The starting design was a nanobody (VHH) modelled against the helices and an adjoining loop of a carrier domain-containing protein from Idiomarinaceae.

Target sequence: MTIREHQLEQMIRDVMDEVAAETGRETLNQIDSQTLLAESGLDSLGLAIVMARLETRLGFDPFARTSDAQFPRTFSELVALYRRQL

Starting design: EVQLVESGGGVVQPGRSLRLSCAASGFSISSYTMHWVRQAPGKGLEWIGNIGPSGTPLYNPSLKSLVTISRDDSTNTLYLQMNSLRAEDTAIYYCARERDYDERRGFHGLYWGKGTLVTVSS

Modelled complex:
Amino acid sequence: MTIREHQLEQMIRDVMDEVAAETGRETLNQIDSQTLLAESGLDSLGLAIVMARLETRLGFDPFARTSDAQFPRTFSELVALYRRQL
Amino acid sequence: EVQLVESGGGVVQPGRSLRLSCAASGFSISSYTMHWVRQAPGKGLEWIGNIGPSGTPLYNPSLKSLVTISRDDSTNTLYLQMNSLRAEDTAIYYCARERDYDERRGFHGLYWGKGTLVTVSS
Repeated sequence: MTIREHQLEQMIRDVMDEVAAETGRETLNQIDSQTLLAESGLDSLGLAIVMARLETRLGFDPFARTSDAQFPRTFSELVALYRRQL
Repeated sequence: EVQLVESGGGVVQPGRSLRLSCAASGFSISSYTMHWVRQAPGKGLEWIGNIGPSGTPLYNPSLKSLVTISRDDSTNTLYLQMNSLRAEDTAIYYCARERDYDERRGFHGLYWGKGTLVTVSS
């Protein structure tokens, strides 16, 4: 469980770095659980692309069957969206 | 060949509603995440929201109360409904498709439509 959670967090950081590079941006060097995604170095489009790529790589939509999908605000909230399926 | 053609833009008065369409060809919109994005004059791109294969839309929190994204799989068309339009909603509106993530060698950007201009003016 702990190993899979660490691998999930690193994958999310890697996808964030990949998207930032495509848009000519840099992510923060130290993104932790309390980091606000709005201050991560990515804009709203970049973060939306990150989540779309995570859906494809992980094979599930964390908002499926949700009547009121909410955009995550922190890194820990982003990770939590995908952890519940691991 | 992937093609996206937006339509429905034009000049509208403040307070009115407008529905934009994005006609897709070369792929099934039910198989990909589709985004709506806009660019106001002199500004960067602003993500409006998306809808993935599950059919559950996700919105930019700043716009969530003003927009609705839907799609019609039988006509392969993506829609953006905008309500209570204001001058700051003047922009070129684009639809865009995610690329397949398993393509090798680098990240591919989105497939973009040509855009449709919306001007909100009294």

Every structure and binding outcome here was predicted, and nothing was measured. Residues are numbered sequentially along each chain, without an antibody scheme.

The binder's Thr33 and His35, in CDR1, lay against target Ala52 and Ala48, respectively. CDR2 followed the target's loop, with binder Leu58 among target Met51, Phe63, Ala69 and Phe71. From the framework, Trp47 covered target Ser44, Leu45, Ala48 and Phe71, and Lys64 paired with target Asp68. CDR3 reached across the helical face toward target Arg53 and Arg57.

The first step combined E98Y and F107R in CDR3 and gave a predicted loss against the start, which remained the baseline. Binder Glu98 had touched target Ala52, and Phe107 had rested on target Glu22 and Arg53. The variant could not be placed reliably, so crowding by tyrosine and repulsion between arginines were only possible explanations.

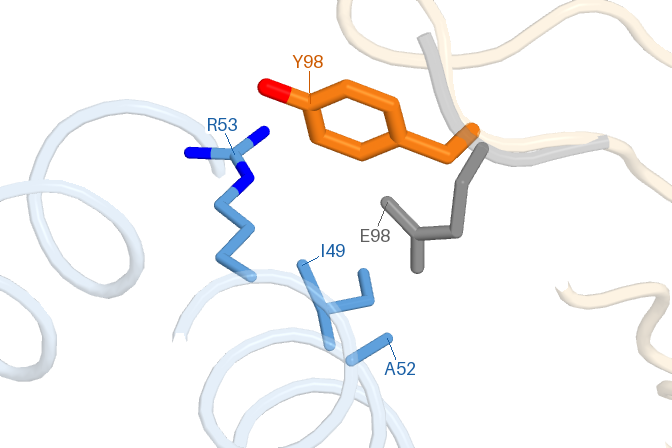
E98Y laid onto the starting pose near target Ile49, Ala52 and Arg53, with the old side chain gray, the new one orange and target residues blue. These views use one predicted model apiece and draw its polar contacts as dashes; the text counts only contacts that most of the models share.

T33V with Y101E produced a large predicted gain and became the baseline. In CDR3, Tyr101 had leaned on target Thr56 and Arg57, whereas Glu101 formed a salt bridge with that arginine. Binder Val33 kept threonine's contact with target Ala52. Elsewhere, binder His108 reached target Thr23, and Phe107 left target Glu22. Both the charge pairing and a more hydrophobic neighbour for the alanine may have helped, but their effects were not separated.

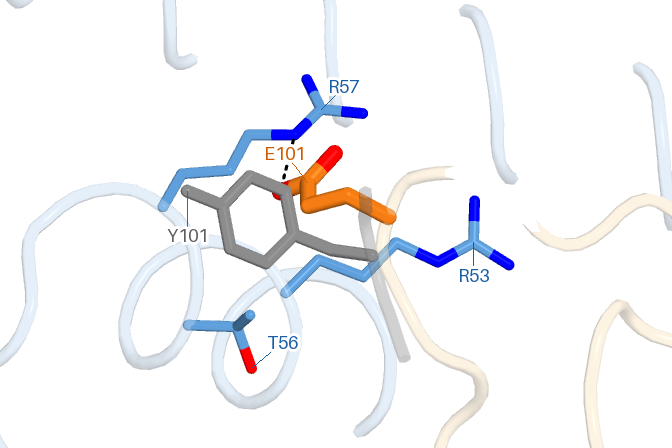
Y101E beside target Arg53, Thr56 and Arg57.

Next came P53Y and S54G in CDR2, a predicted gain that was carried forward. Pro53 had only grazed target Glu55, while Tyr53 made a backbone hydrogen bond to it and lay against both it and target Gly59. Gly54 replaced serine's hydrogen bond and packing at target Asp61 with a backbone bond. Binder Val33 also reached target Glu55, and binder Thr56 bonded to the backbone of target Phe63 and Thr66, suggesting that CDR2 had settled more closely.

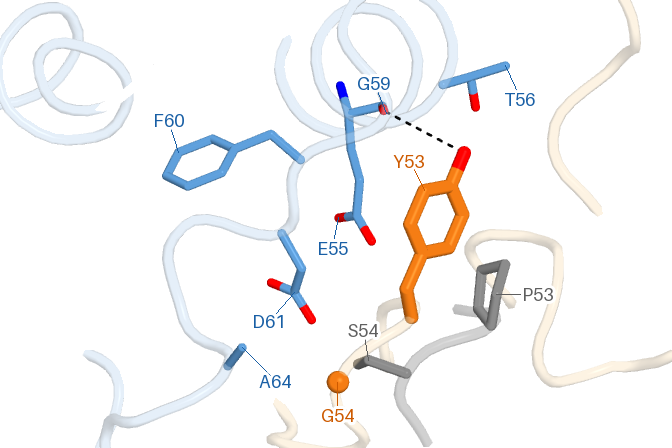
P53Y and S54G with target Glu55, Gly59, Asp61 and Ala64.

Pairing G54S with E98L led to a predicted loss. Ser54 regained a side-chain hydrogen bond to target Asp61, and Leu98 touched target Ile49 as well as Ala52. However, the salt bridge that Glu98 made to target Arg53 in this baseline disappeared, along with the backbone bond from binder Tyr53 to target Glu55. The added contacts may not have repaid those polar interactions.

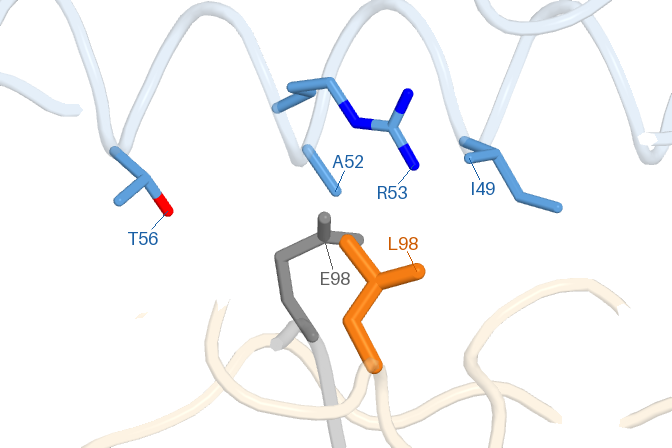
E98L near target Ile49, Ala52, Arg53 and Thr56.

H35S and L58I together brought a large predicted loss. Binder His35 had covered target Ala48, and Leu58 had sat in a largely hydrophobic pocket of target Met51, Phe63, Ala69, Gln70 and Phe71. No dependable pose emerged. Serine is shorter than histidine and isoleucine branches nearer the backbone than leucine, so either could have spoiled the fit.

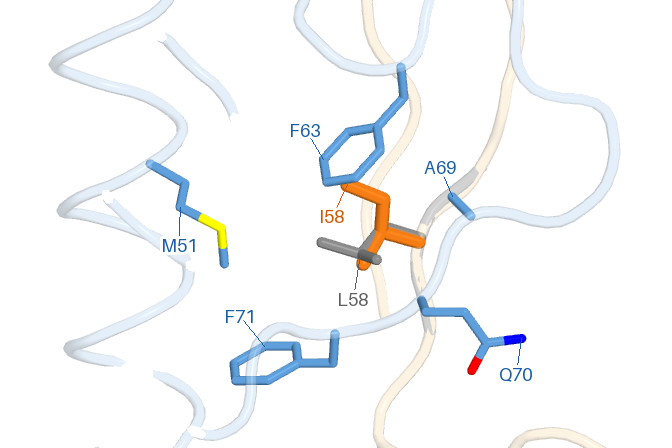
L58I overlaid on the baseline pose among target Met51, Phe63, Ala69, Gln70 and Phe71.

With L58F and R99I, the predicted loss was again large. Binder Arg99 had held no lasting contact with the target, which made the pocket around Leu58 the likelier source of trouble. A rigid phenyl ring may have been too bulky there, although the variant's placement was too uncertain to show this, and an effect on CDR3 remained possible.

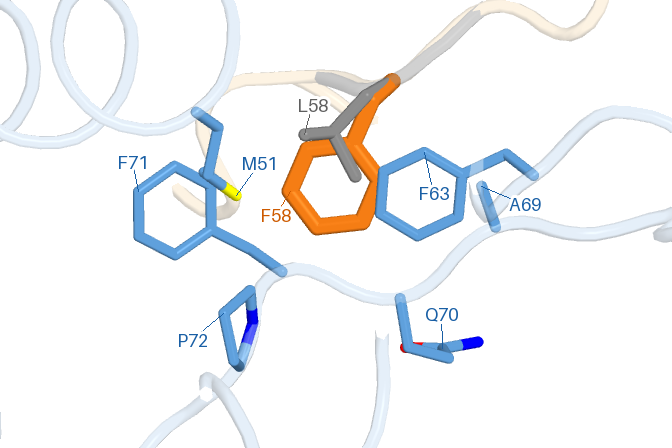
L58F superimposed on the baseline pose, with target Met51, Phe63, Phe71 and Pro72.

Y53Q, made alone, yielded a predicted gain and set a new baseline. Binder Gln53 preserved the backbone hydrogen bond to target Glu55 while giving up the ring's packing on target Glu55 and Gly59. The ring was evidently dispensable. A flexible polar side chain may have suited this acidic edge better, but no new contact accounted for the improvement.

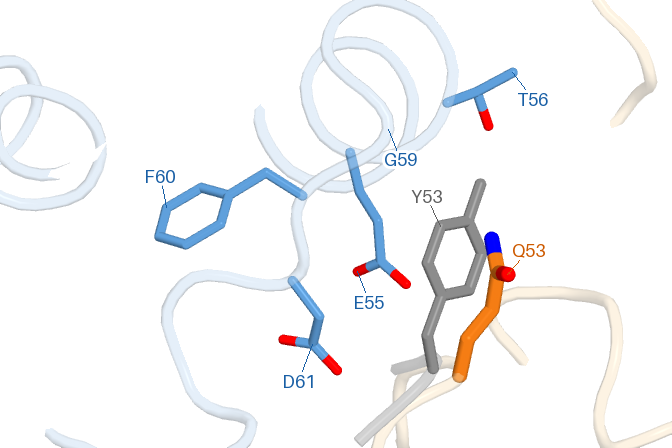
Y53Q beside target Glu55, Gly59 and Asp61.

The CDR3 mutation H108Y left predicted binding essentially unchanged and was not kept. His108 already touched target Thr23, Leu45 and Ile49. Tyrosine retained these, reached target Val19 and added a backbone hydrogen bond to target Arg53. The site appeared to accept either ring, with no benefit from the extra contacts.

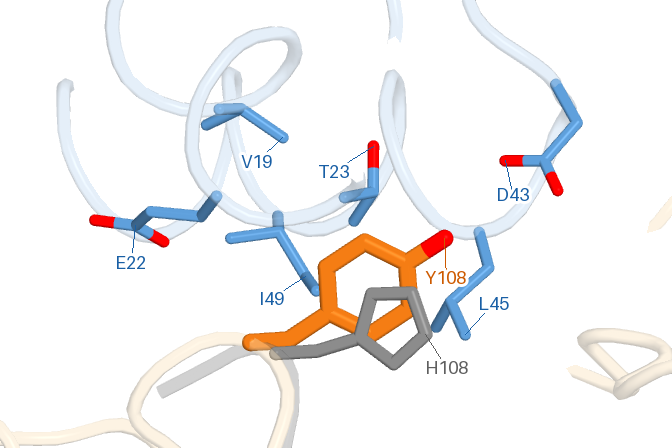
H108Y among target Val19, Thr23, Leu45 and Ile49.

A step carrying H35T and P57K ended in a large predicted loss. Thr35 no longer held histidine's contact with target Ala48, while binder position 57 merely brushed target Ala69 before and after. Binder Thr56 also lost its bond to target Thr66, and His108 left target Ile49, although Glu98 paired with target Arg53. As with serine earlier, a short side chain at 35 may have left a gap, but neither substitution was tested alone.

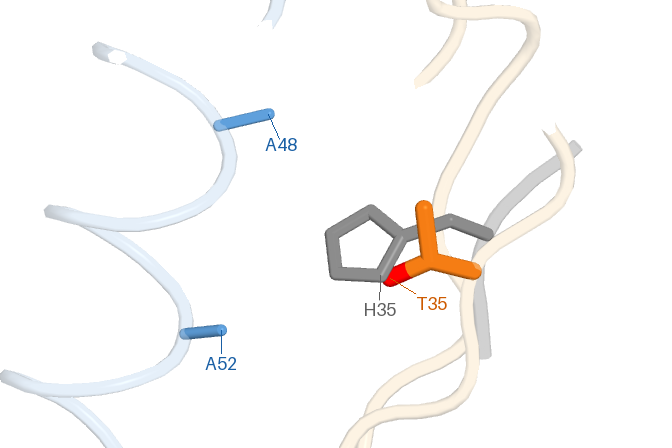
H35T opposite target Ala48 and Ala52.

P57S plus R99Y registered as a predicted loss. The mutated residues' own contacts did not explain it, since position 57 still skimmed target Ala69 and position 99 had no consistent partner. The effect may have been indirect, through loop shape: binder Thr56 lost its bond to target Thr66, and His108 came away from target Leu45 and Ile49.

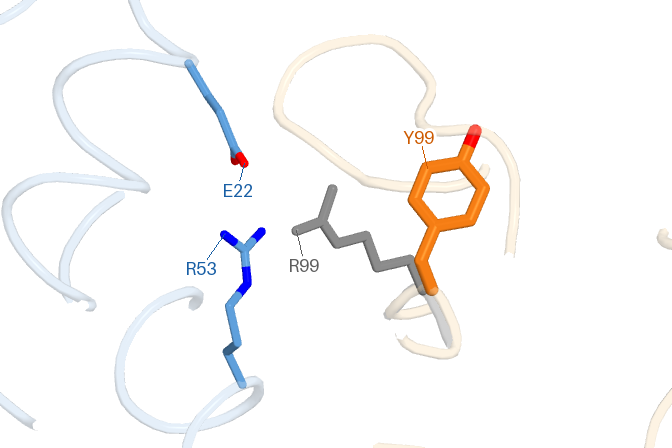
R99Y with target Glu22 and Arg53.

Q53R, R99K and F107L arrived together and gave a predicted gain, so all three entered the baseline. The binder's new Arg53 kept the backbone bond to target Glu55, added packing and a salt bridge there, and made another backbone bond to target Asp61. Binder positions 99 and 107 had no persistent target contact before or after. A positive charge at the acidic edge was thus the most plausible cause, though it was not isolated.

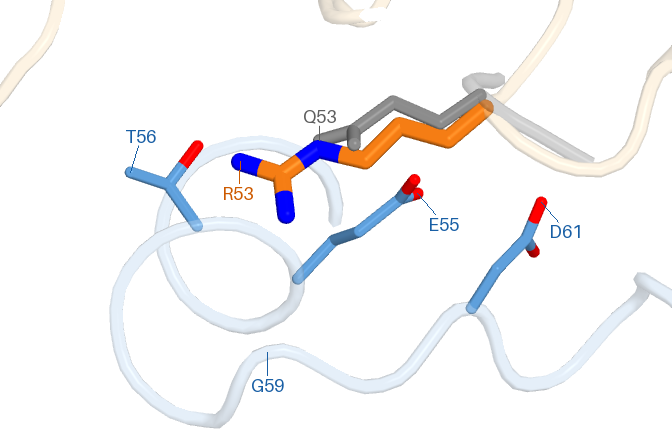
Q53R near target Glu55, Thr56, Gly59 and Asp61.

T56M made no appreciable difference to the prediction, and threonine stayed. Binder Thr56 had hydrogen-bonded to the backbone of target Phe63 and Thr66. Methionine, lacking the hydroxyl, lost those bonds but lay against target Phe63 and Ser67, apparently an even trade of polar contacts for packing.

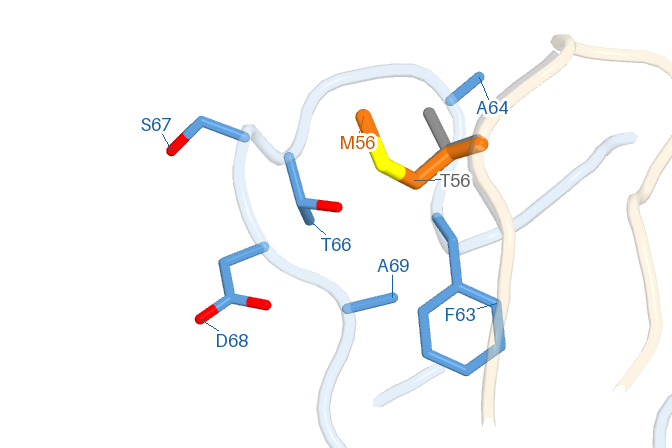
T56M alongside target Phe63, Thr66 and Ser67.

Combining E98Y with D100S caused a large predicted loss. Binder Glu98 had rested on target Ala52, whereas Asp100 had no regular partner on the target. Like the earlier Tyr98 variant, this one found no trustworthy pose. That recurrence suggested a poor fit for a large ring against the helix, although Asp100 might also have supported the shape of CDR3.

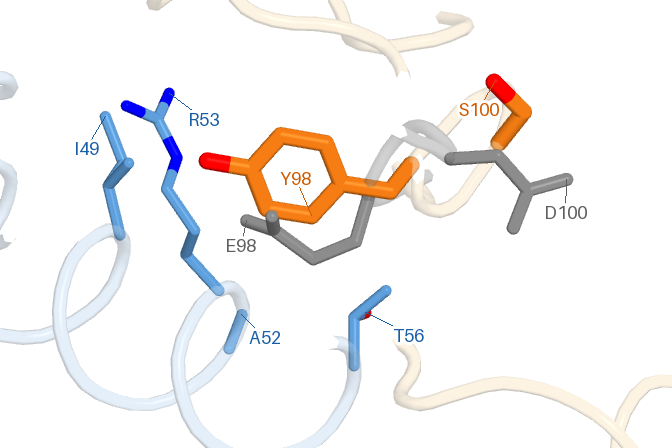
E98Y and D100S near target Ile49, Ala52, Arg53 and Thr56.

G54F and Y59V, both in CDR2, also produced a large predicted loss. Phe54 pressed against target Asp61 in place of glycine's backbone bond, and Val59 lost tyrosine's faint touch on target Phe71. Hydrogen bonds from binder Arg53 to target Asp61 and from binder Thr56 to target Phe63 vanished too. Bulk at 54 may have pushed the two loops apart.

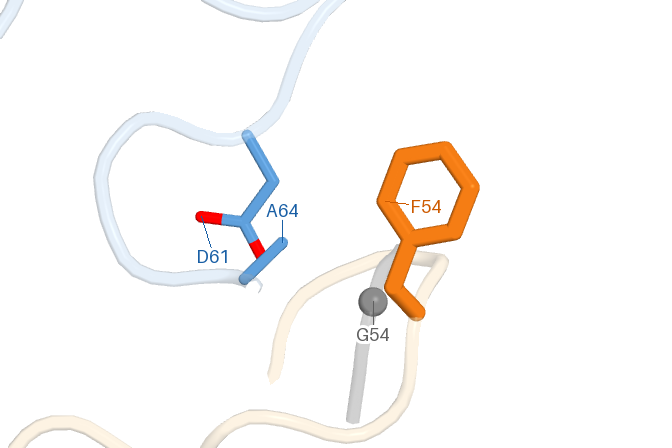
G54F beside target Asp61 and Ala64.

For V33T with E98L, the result was a large predicted loss. Val33 had contacted target Ala52 and Glu55, but Thr33 scarcely reached the latter. Leu98 touched target Ala52 and Arg53, while binder Arg53 and Gly54 lost their backbone bonds to the target. Both Leu98 variants had therefore disturbed the bonding of CDR2, though each carried a second mutation.

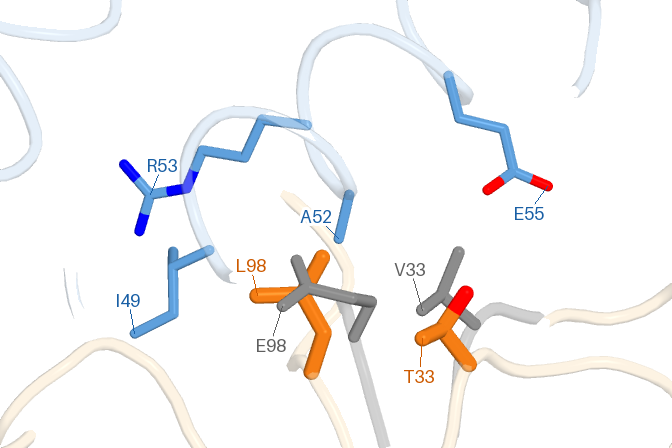
V33T and E98L with target Ile49, Ala52, Arg53 and Glu55.

V33E and L58A resulted in a large predicted loss as well. The variant had no reliable placement, so any explanation rested on the old contacts. Glutamate would have put a negative charge where Val33 met target Glu55, and alanine would have left most of the pocket around binder Leu58 empty.

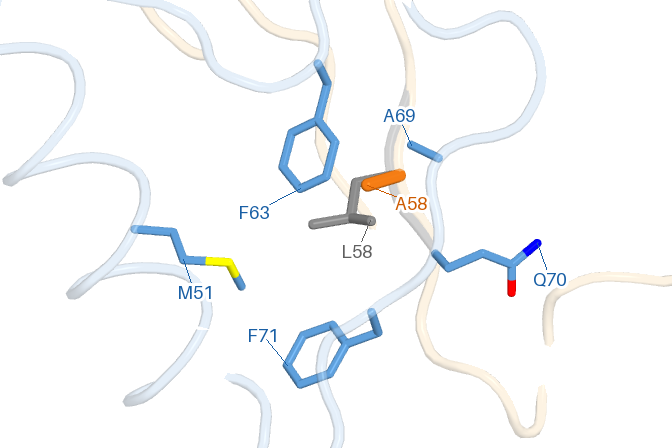
L58A laid onto the baseline pose among target Met51, Phe63, Ala69, Gln70 and Phe71.

The best design overall was the baseline established by Q53R, R99K and F107L. Relative to the start, it carried T33V, P53R, S54G, R99K, Y101E and F107L, and it showed a large predicted gain with a confidently modelled interface.

Final design: EVQLVESGGGVVQPGRSLRLSCAASGFSISSYVMHWVRQAPGKGLEWIGNIGRGGTPLYNPSLKSLVTISRDDSTNTLYLQMNSLRAEDTAIYYCAREKDEDERRGLHGLYWGKGTLVTVSS

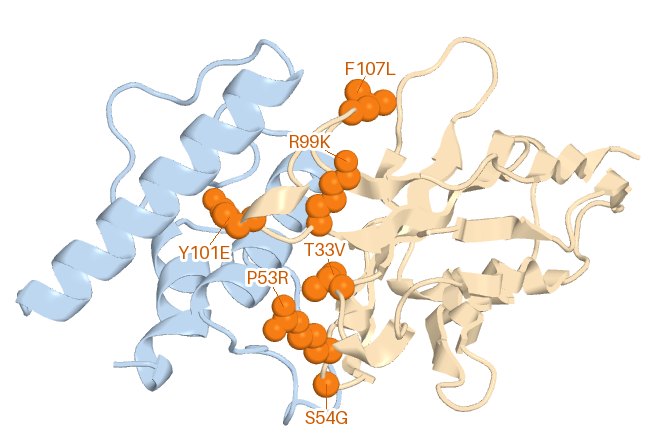
The whole final complex, with the target pale blue, the binder pale orange and side chains that differ from the start as orange spheres.

Against this target, the predictions favored a closely fitted, mostly hydrophobic centre. Binder Leu58 filled the pocket by target Met51, Phe63 and Phe71, His35 covered target Ala48, and Val33 met target Ala52. Framework Trp47 and Lys64 supplied further packing and a salt bridge but were never varied. At the edges, the favored designs offered complementary charge, with binder Arg53 facing target Glu55 and binder Glu101 facing target Arg57, while Gly54 bonded through its backbone to target Asp61. Binder position 56 tolerated threonine or methionine, and 108 histidine or tyrosine.

The predictions disfavored variants that reshaped binder Leu58, shortened His35, replaced Glu98 with leucine or tyrosine, added a side chain at 54, or made 33 polar or acidic. Those warnings all came from paired mutations, so they were firmest where losses recurred with different partners, above all at Leu58, His35 and Glu98.